Engineer: The target is nitrate reductase from Halomonadaceae, possibly a single domain of it: MFHDPENRILAWLHADPVRCEALELAERLGLADWCLAAGFVRNLVWDRLHGYAHSTPLNDIDLVYFDPDDDSESRDRDLEGYLNSVSRLPWSVKNQARMHERNGDAPYRSTSDAMTYWVERETAVGVRLDGREACRWCLPSA

The starting nanobody, numbered sequentially along its chain, is: QVQLVESGGGLVQPGRSLRLSCAASGYNIRGRILAWYRQAPGKQRELVASILNEGMIDYADSVKGRFTISRDNGKNTVYLQMNSLKPEDTAVYYCNVGYGEYWGQGTQVTVSS

Computed backbone of the complex, before any changes:
């Protein structure tokens, strides 16, 4: 991994109004250990590396988080409903604290831990806001 | 067996205030989106106010500055303080959790001179 690519990707994120809106909405939810992952970063990098004038459409905005204190599926549906009512983006919300059984994994310890199990390495990259407008990386812990 | 019980509706004169309450049982409201909707005669049900856990609050433009949604997680209750009531606020008001998953029976608010 090169030093320059990470800073360049963050600059691209800050220059992308759709992704900035998504990050701001996700931050306002106040979820524990959250990030926007999978295609959120991968598609941006793909578009910029290939010089596309127009963004590749995001099929899903993957909001992942880790909160074992309320790991019900209904909480995720509730959050998706809200996000769909305030934006036109295709939100997917998944509390990683409830996903291990479906995925056949041992219980996860964090969002970063859950990401270590993801099969597609290019999708195991996420970003979040750091309390203000500064983006911060969310990467697999191992 | 989730139950949402609204109270506080009634008949009032324009310019007066009402406070609606919605007590939930069989459902823990902590960390969940709570909302008030209303339905006037001959109109579709519309969102009045919503509140996510601890400070993400939205209001319909028609009620901004007059209505205040709040929650008390310890009492498992959501409130709607309605000030400066107008005849156009006349409606059945519904408490909602789960973005349409659970609804109260509704409480009538009538604002008439």
């Amino acid at each position: 991994m090169f030093h320059d690519p990470e800073n360049r990707i963050l600059a691209w994120l800050h220059a992308d109004p759709v992704r900035c809106e998504a990050l701001e909405l996700a931050e306002r939810l106040g979820l524990a250990d959250w990030c926007l992952a999978a295609g959120f970063v991968r598609n941006l990098v793909w578009d910029r590396l290939h010089g596309y004038a127009h963004s590749t459409p995001l099929n899903d905005i993957d909001l992942v988080y880790f909160d074992p204190d309320d790991d019900s599926e209904s909480r995720d549906r509730d959050l998706e409903g809200y996000l769909n009512s305030v934006s036109r983006l295709p939100w997917s919300v998944k509390n990683q604290a409830r996903m291990h059984e479906r995925n056949g994994d041992a219980p996860y310890r964090s969002t970063s831990d859950a990401m270590t199990y993801w099969v597609e390495r290019e999708t195991a990259v996420g970003v979040r806001l750091d309390g203000r407008e500064a983006c911060r990386w969310c990467l697999p812990s191992a | 067996q989730v139950q949402l019980v609204e109270s506080g509706g009634g008949l009032v004169q324009p310019g007066r205030s009402l406070r609606l309450s919605c007590a939930a049982s069989g459902y823990n409201i902590r960390g969940r989106i709570l909302a008030w909707y209303r339905q006037a005669p001959g109109k579709q049900r519309e969102l009045v106010a919503s509140i996510l856990n601890e400070g993400m609050i939205d209001y319909a433009d028609s009620v901004k500055g007059r209505f205040t949604i709040s929650r008390d997680n310890g009492k498992n209750t959501v409130y709607l303080q309605m000030n400066s009531l107008k005849p156009e606020d006349t409606a059945v008001y519904y408490c909602n959790v789960g973005y349409g998953e659970y609804w109260g029976q509704g409480t009538q608010v009538t604002v008439s001179s």

Analyst: All structures and binding outcomes here are computed predictions, not measurements.

Engineer: Take the binder's arginine 32 to lysine. In CDR1, the arginine salt-bridges the target's Asp70, hydrogen-bonds to Ser72 and Ser74, and rests against Arg75.

Analyst: Predicted binding is weaker, and no reliable pose emerges. Lysine keeps the charge but probably cannot reproduce the hydrogen bonding of arginine's broad guanidinium group.

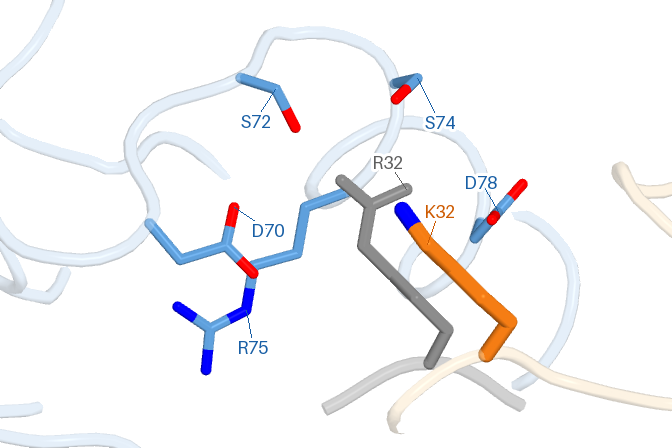
Arginine 32 to lysine near target Asp70, Ser72 and Ser74, with the old side chain gray, the new orange and target residues blue. In every panel, a dashed line is a polar contact in that particular model; the description keeps to bonds found in a majority of the models.

Engineer: What about tyrosine 99 to histidine, in CDR3? The tyrosine lies against the target's Gly81.

Analyst: The swap is predicted to be harmless, with no real gain, so the parent stays. Histidine still covers Gly81 and hydrogen-bonds to its backbone, suggesting a smaller ring can serve.

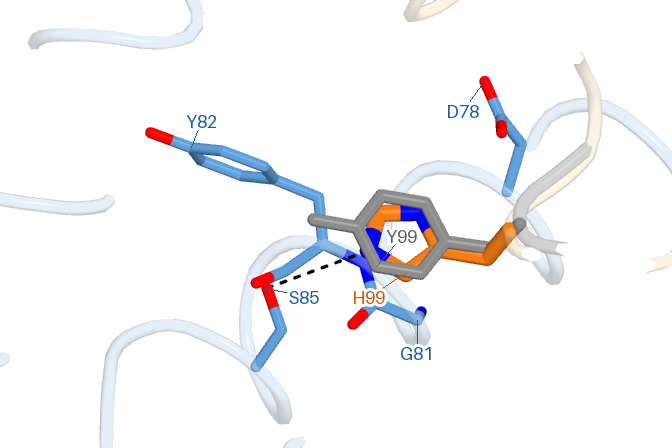
Tyrosine 99 to histidine, with target Gly81 and Tyr82.

Engineer: Consider isoleucine 33 to leucine with leucine 52 to lysine. Ile33 contacts the target's Asp78 and Tyr82, its backbone hydrogen-bonding to Asp78. Leu52, in CDR2, meets target Leu29 and Leu79.

Analyst: The pair is predicted to weaken binding, leaving the placement uncertain. A charge against two leucines is a plausible cause, though reshaping residue 33 could also matter.

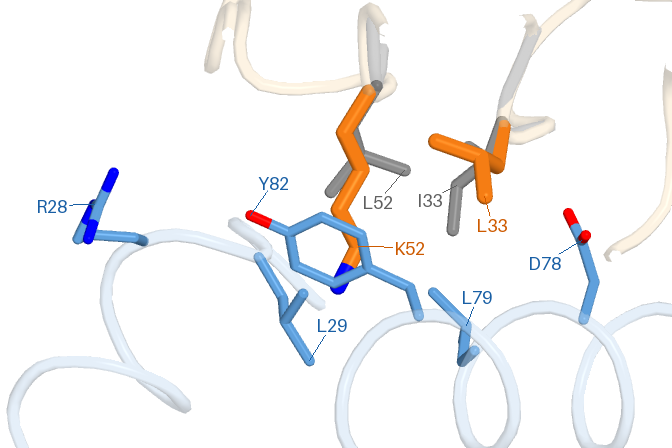
Isoleucine 33 to leucine and leucine 52 to lysine, overlaid on the parent's pose near target Leu29, Asp78 and Leu79.

Engineer: And arginine 30 to lysine with glycine 31 to serine? These CDR1 residues only graze the target's Asp70 and Arg75, respectively.

Analyst: The predicted effect is positive, and this mutant becomes the parent. Lys30 remains peripheral, while Ser31 settles against the target's Arg75. That added contact may help, but the swaps aren't separated.

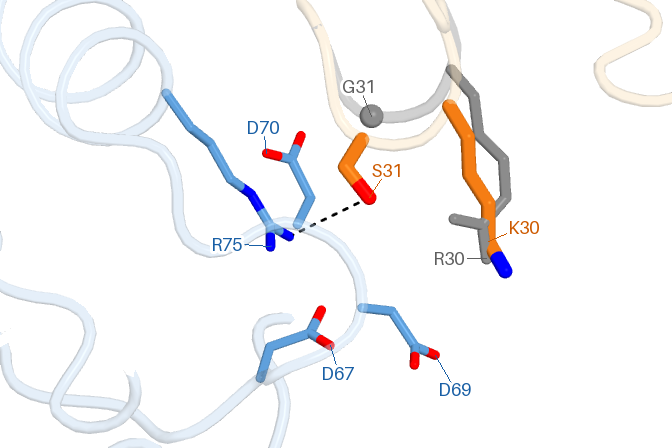
Arginine 30 to lysine and glycine 31 to serine, with target Asp70 and Arg75.

Engineer: How does glycine 55 to arginine fare? This CDR2 glycine just brushes the target's Arg28.

Analyst: It is predicted to strengthen binding and carries forward. Arg55 lies along target Arg28 and salt-bridges Glu27, the likely benefit. Elsewhere, binder Ser31 gains a hydrogen bond to target Asp70, while binder Arg32 gives up its bonds to Asp70, Ser72 and Ser74.

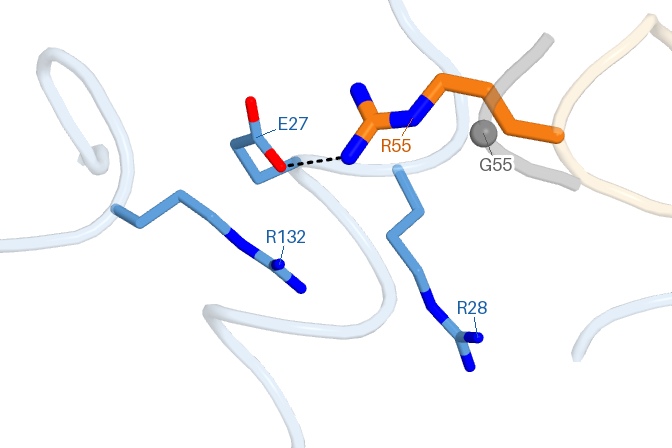
Glycine 55 to arginine, with target Glu27 and Arg28.

Engineer: Take serine 31 to phenylalanine with tyrosine 99 to aspartate. Ser31 engages the target's Asp70 and Arg75. Tyr99 now covers target Asp78 and Gly81 and hydrogen-bonds to Tyr82's backbone.

Analyst: Predicted binding is much weaker, with no dependable pose. Phenylalanine removes a hydroxyl and adds bulk, while aspartate might repel the target's Asp78. Either could be responsible.

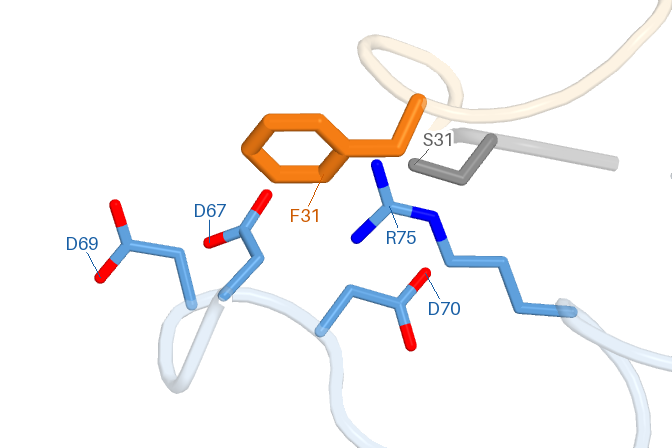
Serine 31 to phenylalanine, with target Asp70 and Arg75.

Engineer: What about tyrosine 99 to tryptophan alone, from that same spot against the target's Asp78, Gly81 and Tyr82?

Analyst: That is predicted to be harmful. Tryptophan touches all of them and hydrogen-bonds to Asp78's backbone, but binder Arg55 loses target Glu27 and Arg28, and binder Leu52 loses Tyr82. The larger ring may shift the nanobody at CDR2's expense.

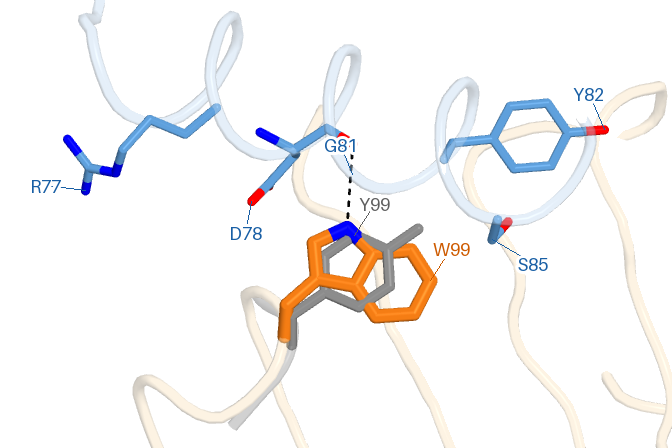
Tyrosine 99 to tryptophan, with target Asp78, Gly81 and Tyr82.

Engineer: And serine 31 to alanine? The serine hydrogen-bonds to the target's Asp70 and leans on Arg75.

Analyst: The predicted effect is negative. Alanine keeps the Arg75 contact but not the hydrogen bond, so the hydroxyl appears useful in this parent.

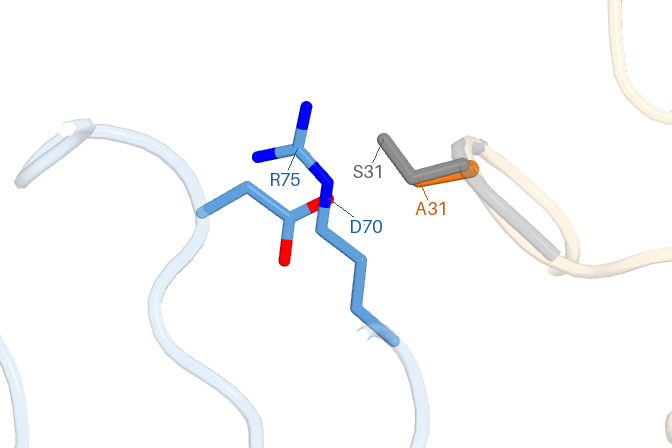
Serine 31 to alanine, with target Asp70 and Arg75.

Engineer: Consider arginine 32 to threonine with glycine 98 to glutamine. Arg32 currently salt-bridges the target's Asp78, touches Ser74 and sits near the like-charged Arg77. Gly98, in CDR3, skims Asp78.

Analyst: Together they are predicted to weaken binding greatly, and no convincing pose remains. Losing the arginine is suspect, given the lysine result, but glutamine could also crowd the interface.

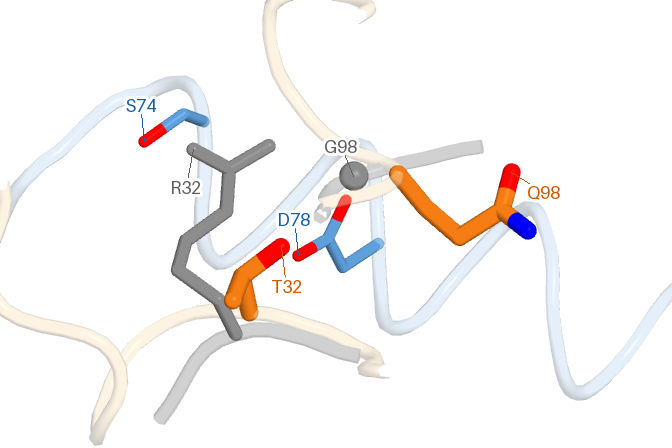
Arginine 32 to threonine and glycine 98 to glutamine, overlaid on the parent's pose beside target Ser74 and Asp78.

Engineer: What does methionine 56 to glycine do? This CDR2 methionine nestles against the target's Arg28, Leu29 and Tyr82.

Analyst: Predicted binding is weaker. Glycine hardly reaches Arg28 or Tyr82, and binder Ser31 loses its contacts. Although binder Leu52 picks up target Leu29 and Leu79, that apparently cannot replace the missing nonpolar side chain.

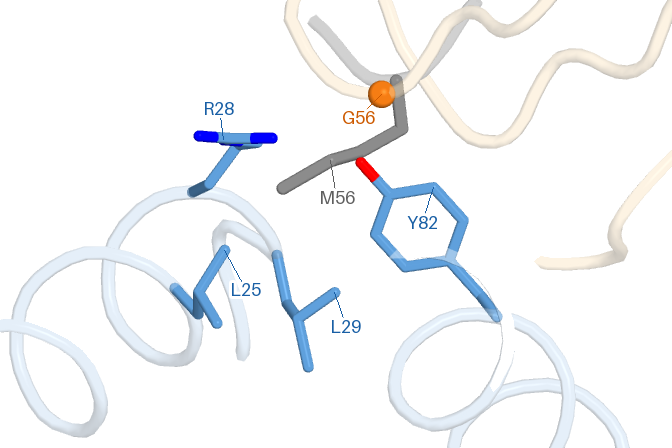
Methionine 56 to glycine, with target Arg28, Leu29 and Tyr82.

Engineer: Take lysine 30 to tyrosine with asparagine 53 to tyrosine. Lys30 grazes the target's Asp70, and Asn53, in CDR2, hydrogen-bonds to the backbone of target Leu29.

Analyst: The predicted effect is about neutral, so the parent stays. Tyr30 makes no lasting contact, while Tyr53 hydrogen-bonds to target Arg75. That may offset binder Arg55 losing Glu27 and Arg28, and binder Met56 losing Arg28.

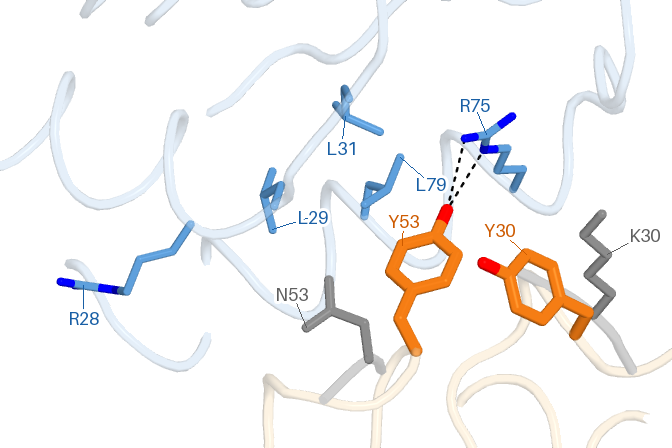
Lysine 30 and asparagine 53 each to tyrosine, with target Arg28, Leu29 and Arg75.

Engineer: And glycine 100 to proline? This CDR3 glycine has no consistent contact with the target.

Analyst: The swap is predicted to be helpful, giving a new parent. Proline rests on target Ser74. Binder Arg32 regains its bonds to Asp70, Ser72 and Ser74 and leaves Arg77, while binder Ser31 loses its Asp70 bond. Proline may stiffen the loop in a favorable shape.

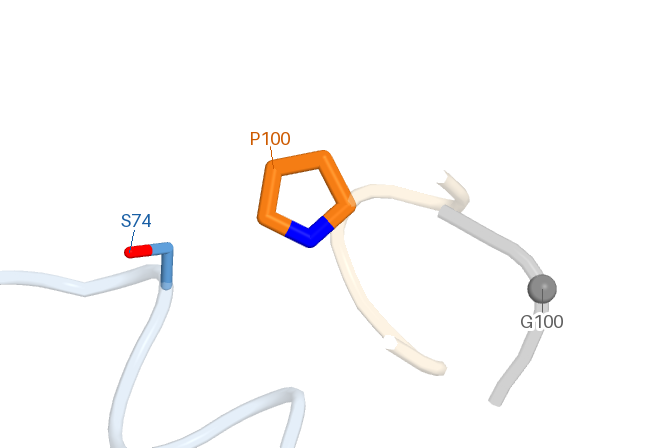
Glycine 100 to proline beside target Ser74, with the old binder overlaid on the new pose.

Engineer: What about arginine 55 to proline with tyrosine 99 to methionine? Arg55 engages the target's Glu27 and Arg28, and Tyr99 now lies across its Ser74, Arg77 and Asp78.

Analyst: This mutant is predicted to be very harmful, and its placement is unresolved. Proline removes the salt bridge and may distort CDR2, while methionine gives up a flat ring. Their shares are unknown.

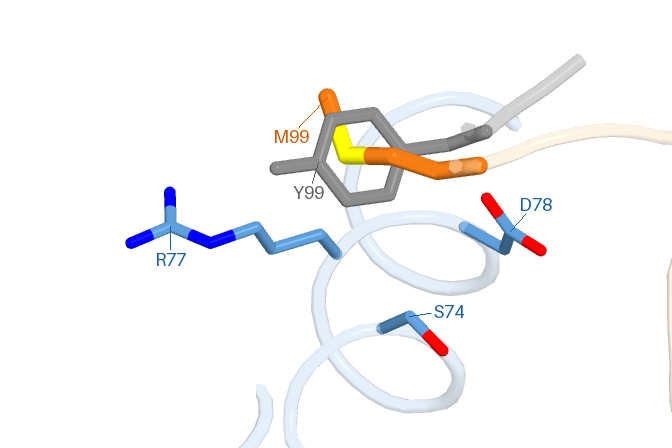
Tyrosine 99 to methionine, with target Ser74, Arg77 and Asp78.

Engineer: Consider asparagine 53 to valine. The asparagine now hydrogen-bonds to the backbone of the target's Arg28 and Leu29.

Analyst: Predicted binding is far weaker, without a trustworthy pose. Valine's side chain cannot hydrogen-bond, whereas tyrosine here found another partner, so this position seems to need a polar group.

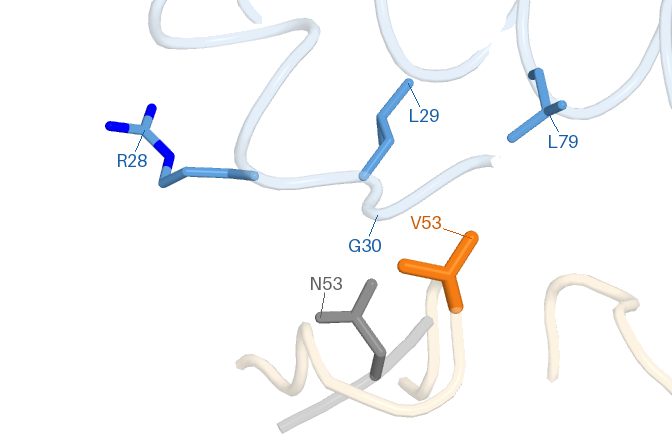
Asparagine 53 to valine, with target Arg28 and Leu29.

Engineer: How about leucine 52 to tyrosine with methionine 56 to valine? Leu52 meets the target's Leu29 and Leu79, and Met56 its Leu25, Arg28, Leu29 and Tyr82.

Analyst: The pair is predicted to strengthen binding, and both swaps are kept. Tyr52 holds the same leucines, Val56 retains Arg28 and Tyr82, and binder Arg32 gains contact with Asp78 but nears the like-charged Arg75. A larger ring beside a smaller neighbor may fit better, though the contacts don't clearly explain the gain.

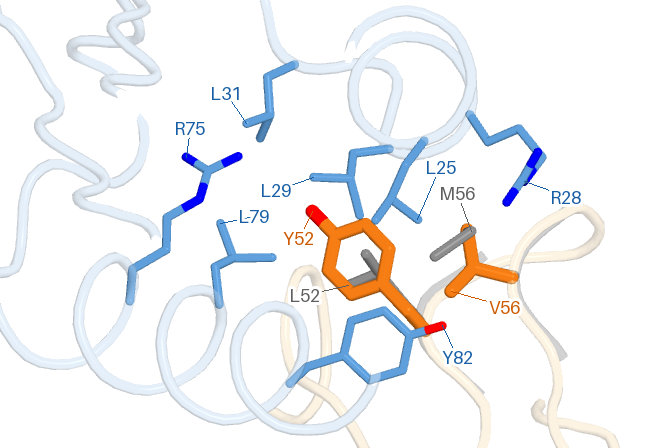
Leucine 52 to tyrosine and methionine 56 to valine, with target Arg28, Leu29, Leu79 and Tyr82.

Engineer: Take aspartate 58 to phenylalanine with proline 100 to glutamine. Asp58, in CDR2, hydrogen-bonds to the target's Tyr82, and Pro100 touches its Ser74.

Analyst: The predicted effect is negative. Neither new residue keeps a stable contact, binder Ile33 loses target Leu79, and binder Tyr99 slides from Ser74 and Arg77 toward Gly81 and Tyr82. The lost hydrogen bond, a looser loop or both could explain it.

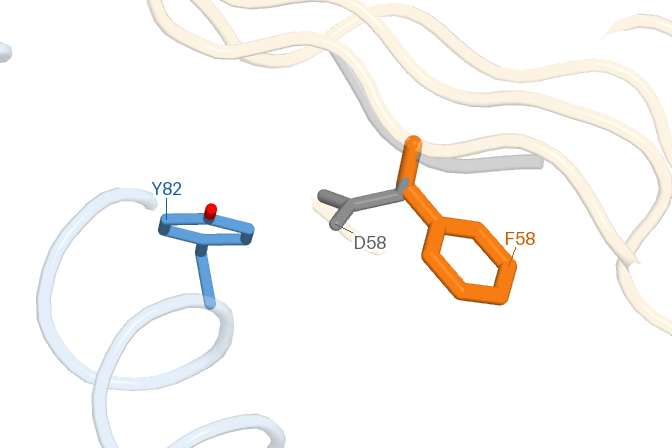
Aspartate 58 to phenylalanine, with target Tyr82.

Engineer: And isoleucine 33 to histidine with asparagine 53 to tryptophan? Ile33 sits against the target's Asp78, Leu79 and Tyr82, its backbone bonded to Asp78, while Asn53 holds the backbone of target Arg28 and Leu29.

Analyst: They are predicted to weaken binding sharply, and no firm pose is found. Histidine brings polarity to a largely nonpolar patch, and tryptophan may be too bulky, but neither is isolated.

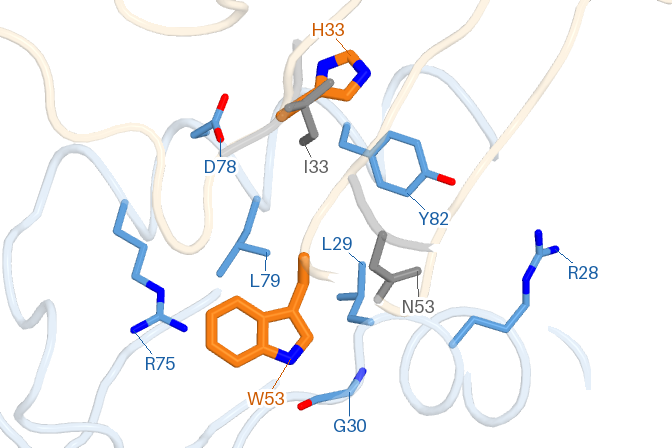
Isoleucine 33 to histidine and asparagine 53 to tryptophan, overlaid near target Arg28, Leu29, Asp78 and Tyr82.

Engineer: Which design comes out best overall?

Analyst: The one carrying Lys30, Ser31, Tyr52, Arg55, Val56 and Pro100. Its modelled interface is confident, and predicted binding is far stronger than at the start: QVQLVESGGGLVQPGRSLRLSCAASGYNIKSRILAWYRQAPGKQRELVASIYNERVIDYADSVKGRFTISRDNGKNTVYLQMNSLKPEDTAVYYCNVGYPEYWGQGTQVTVSS

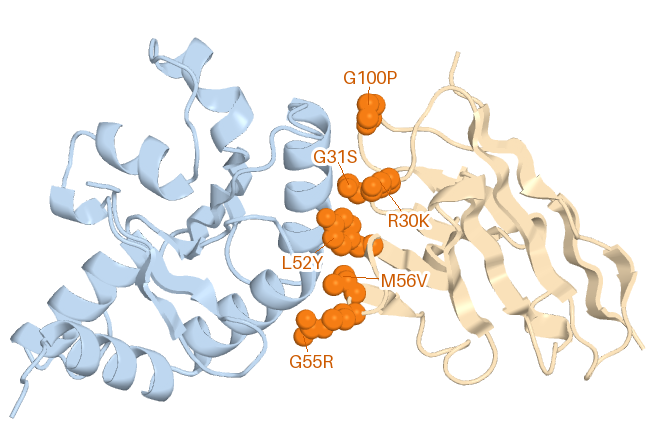
The final complex, with the target pale blue, the binder pale orange and side chains that differ from the start as orange spheres.

Engineer: So what does this target want from a binder?

Analyst: The predictions favor a nonpolar core, with binder Ile33, Tyr52 and Val56 covering the target's Leu29, Leu79 and Tyr82. Polar anchors surround it: binder Arg32 to target Asp70 and Ser72, Arg55 to Glu27, Asn53 to the backbone of Arg28 and Leu29, and Asp58 to Tyr82. They also favor serine at binder position 31, a moderate ring at 99 and proline at 100.

They disfavor lysine at 32, alanine at 31, valine at 53, glycine at 56 and tryptophan at 99. Charged or polar swaps in the core also look risky, though that evidence comes only from paired swaps.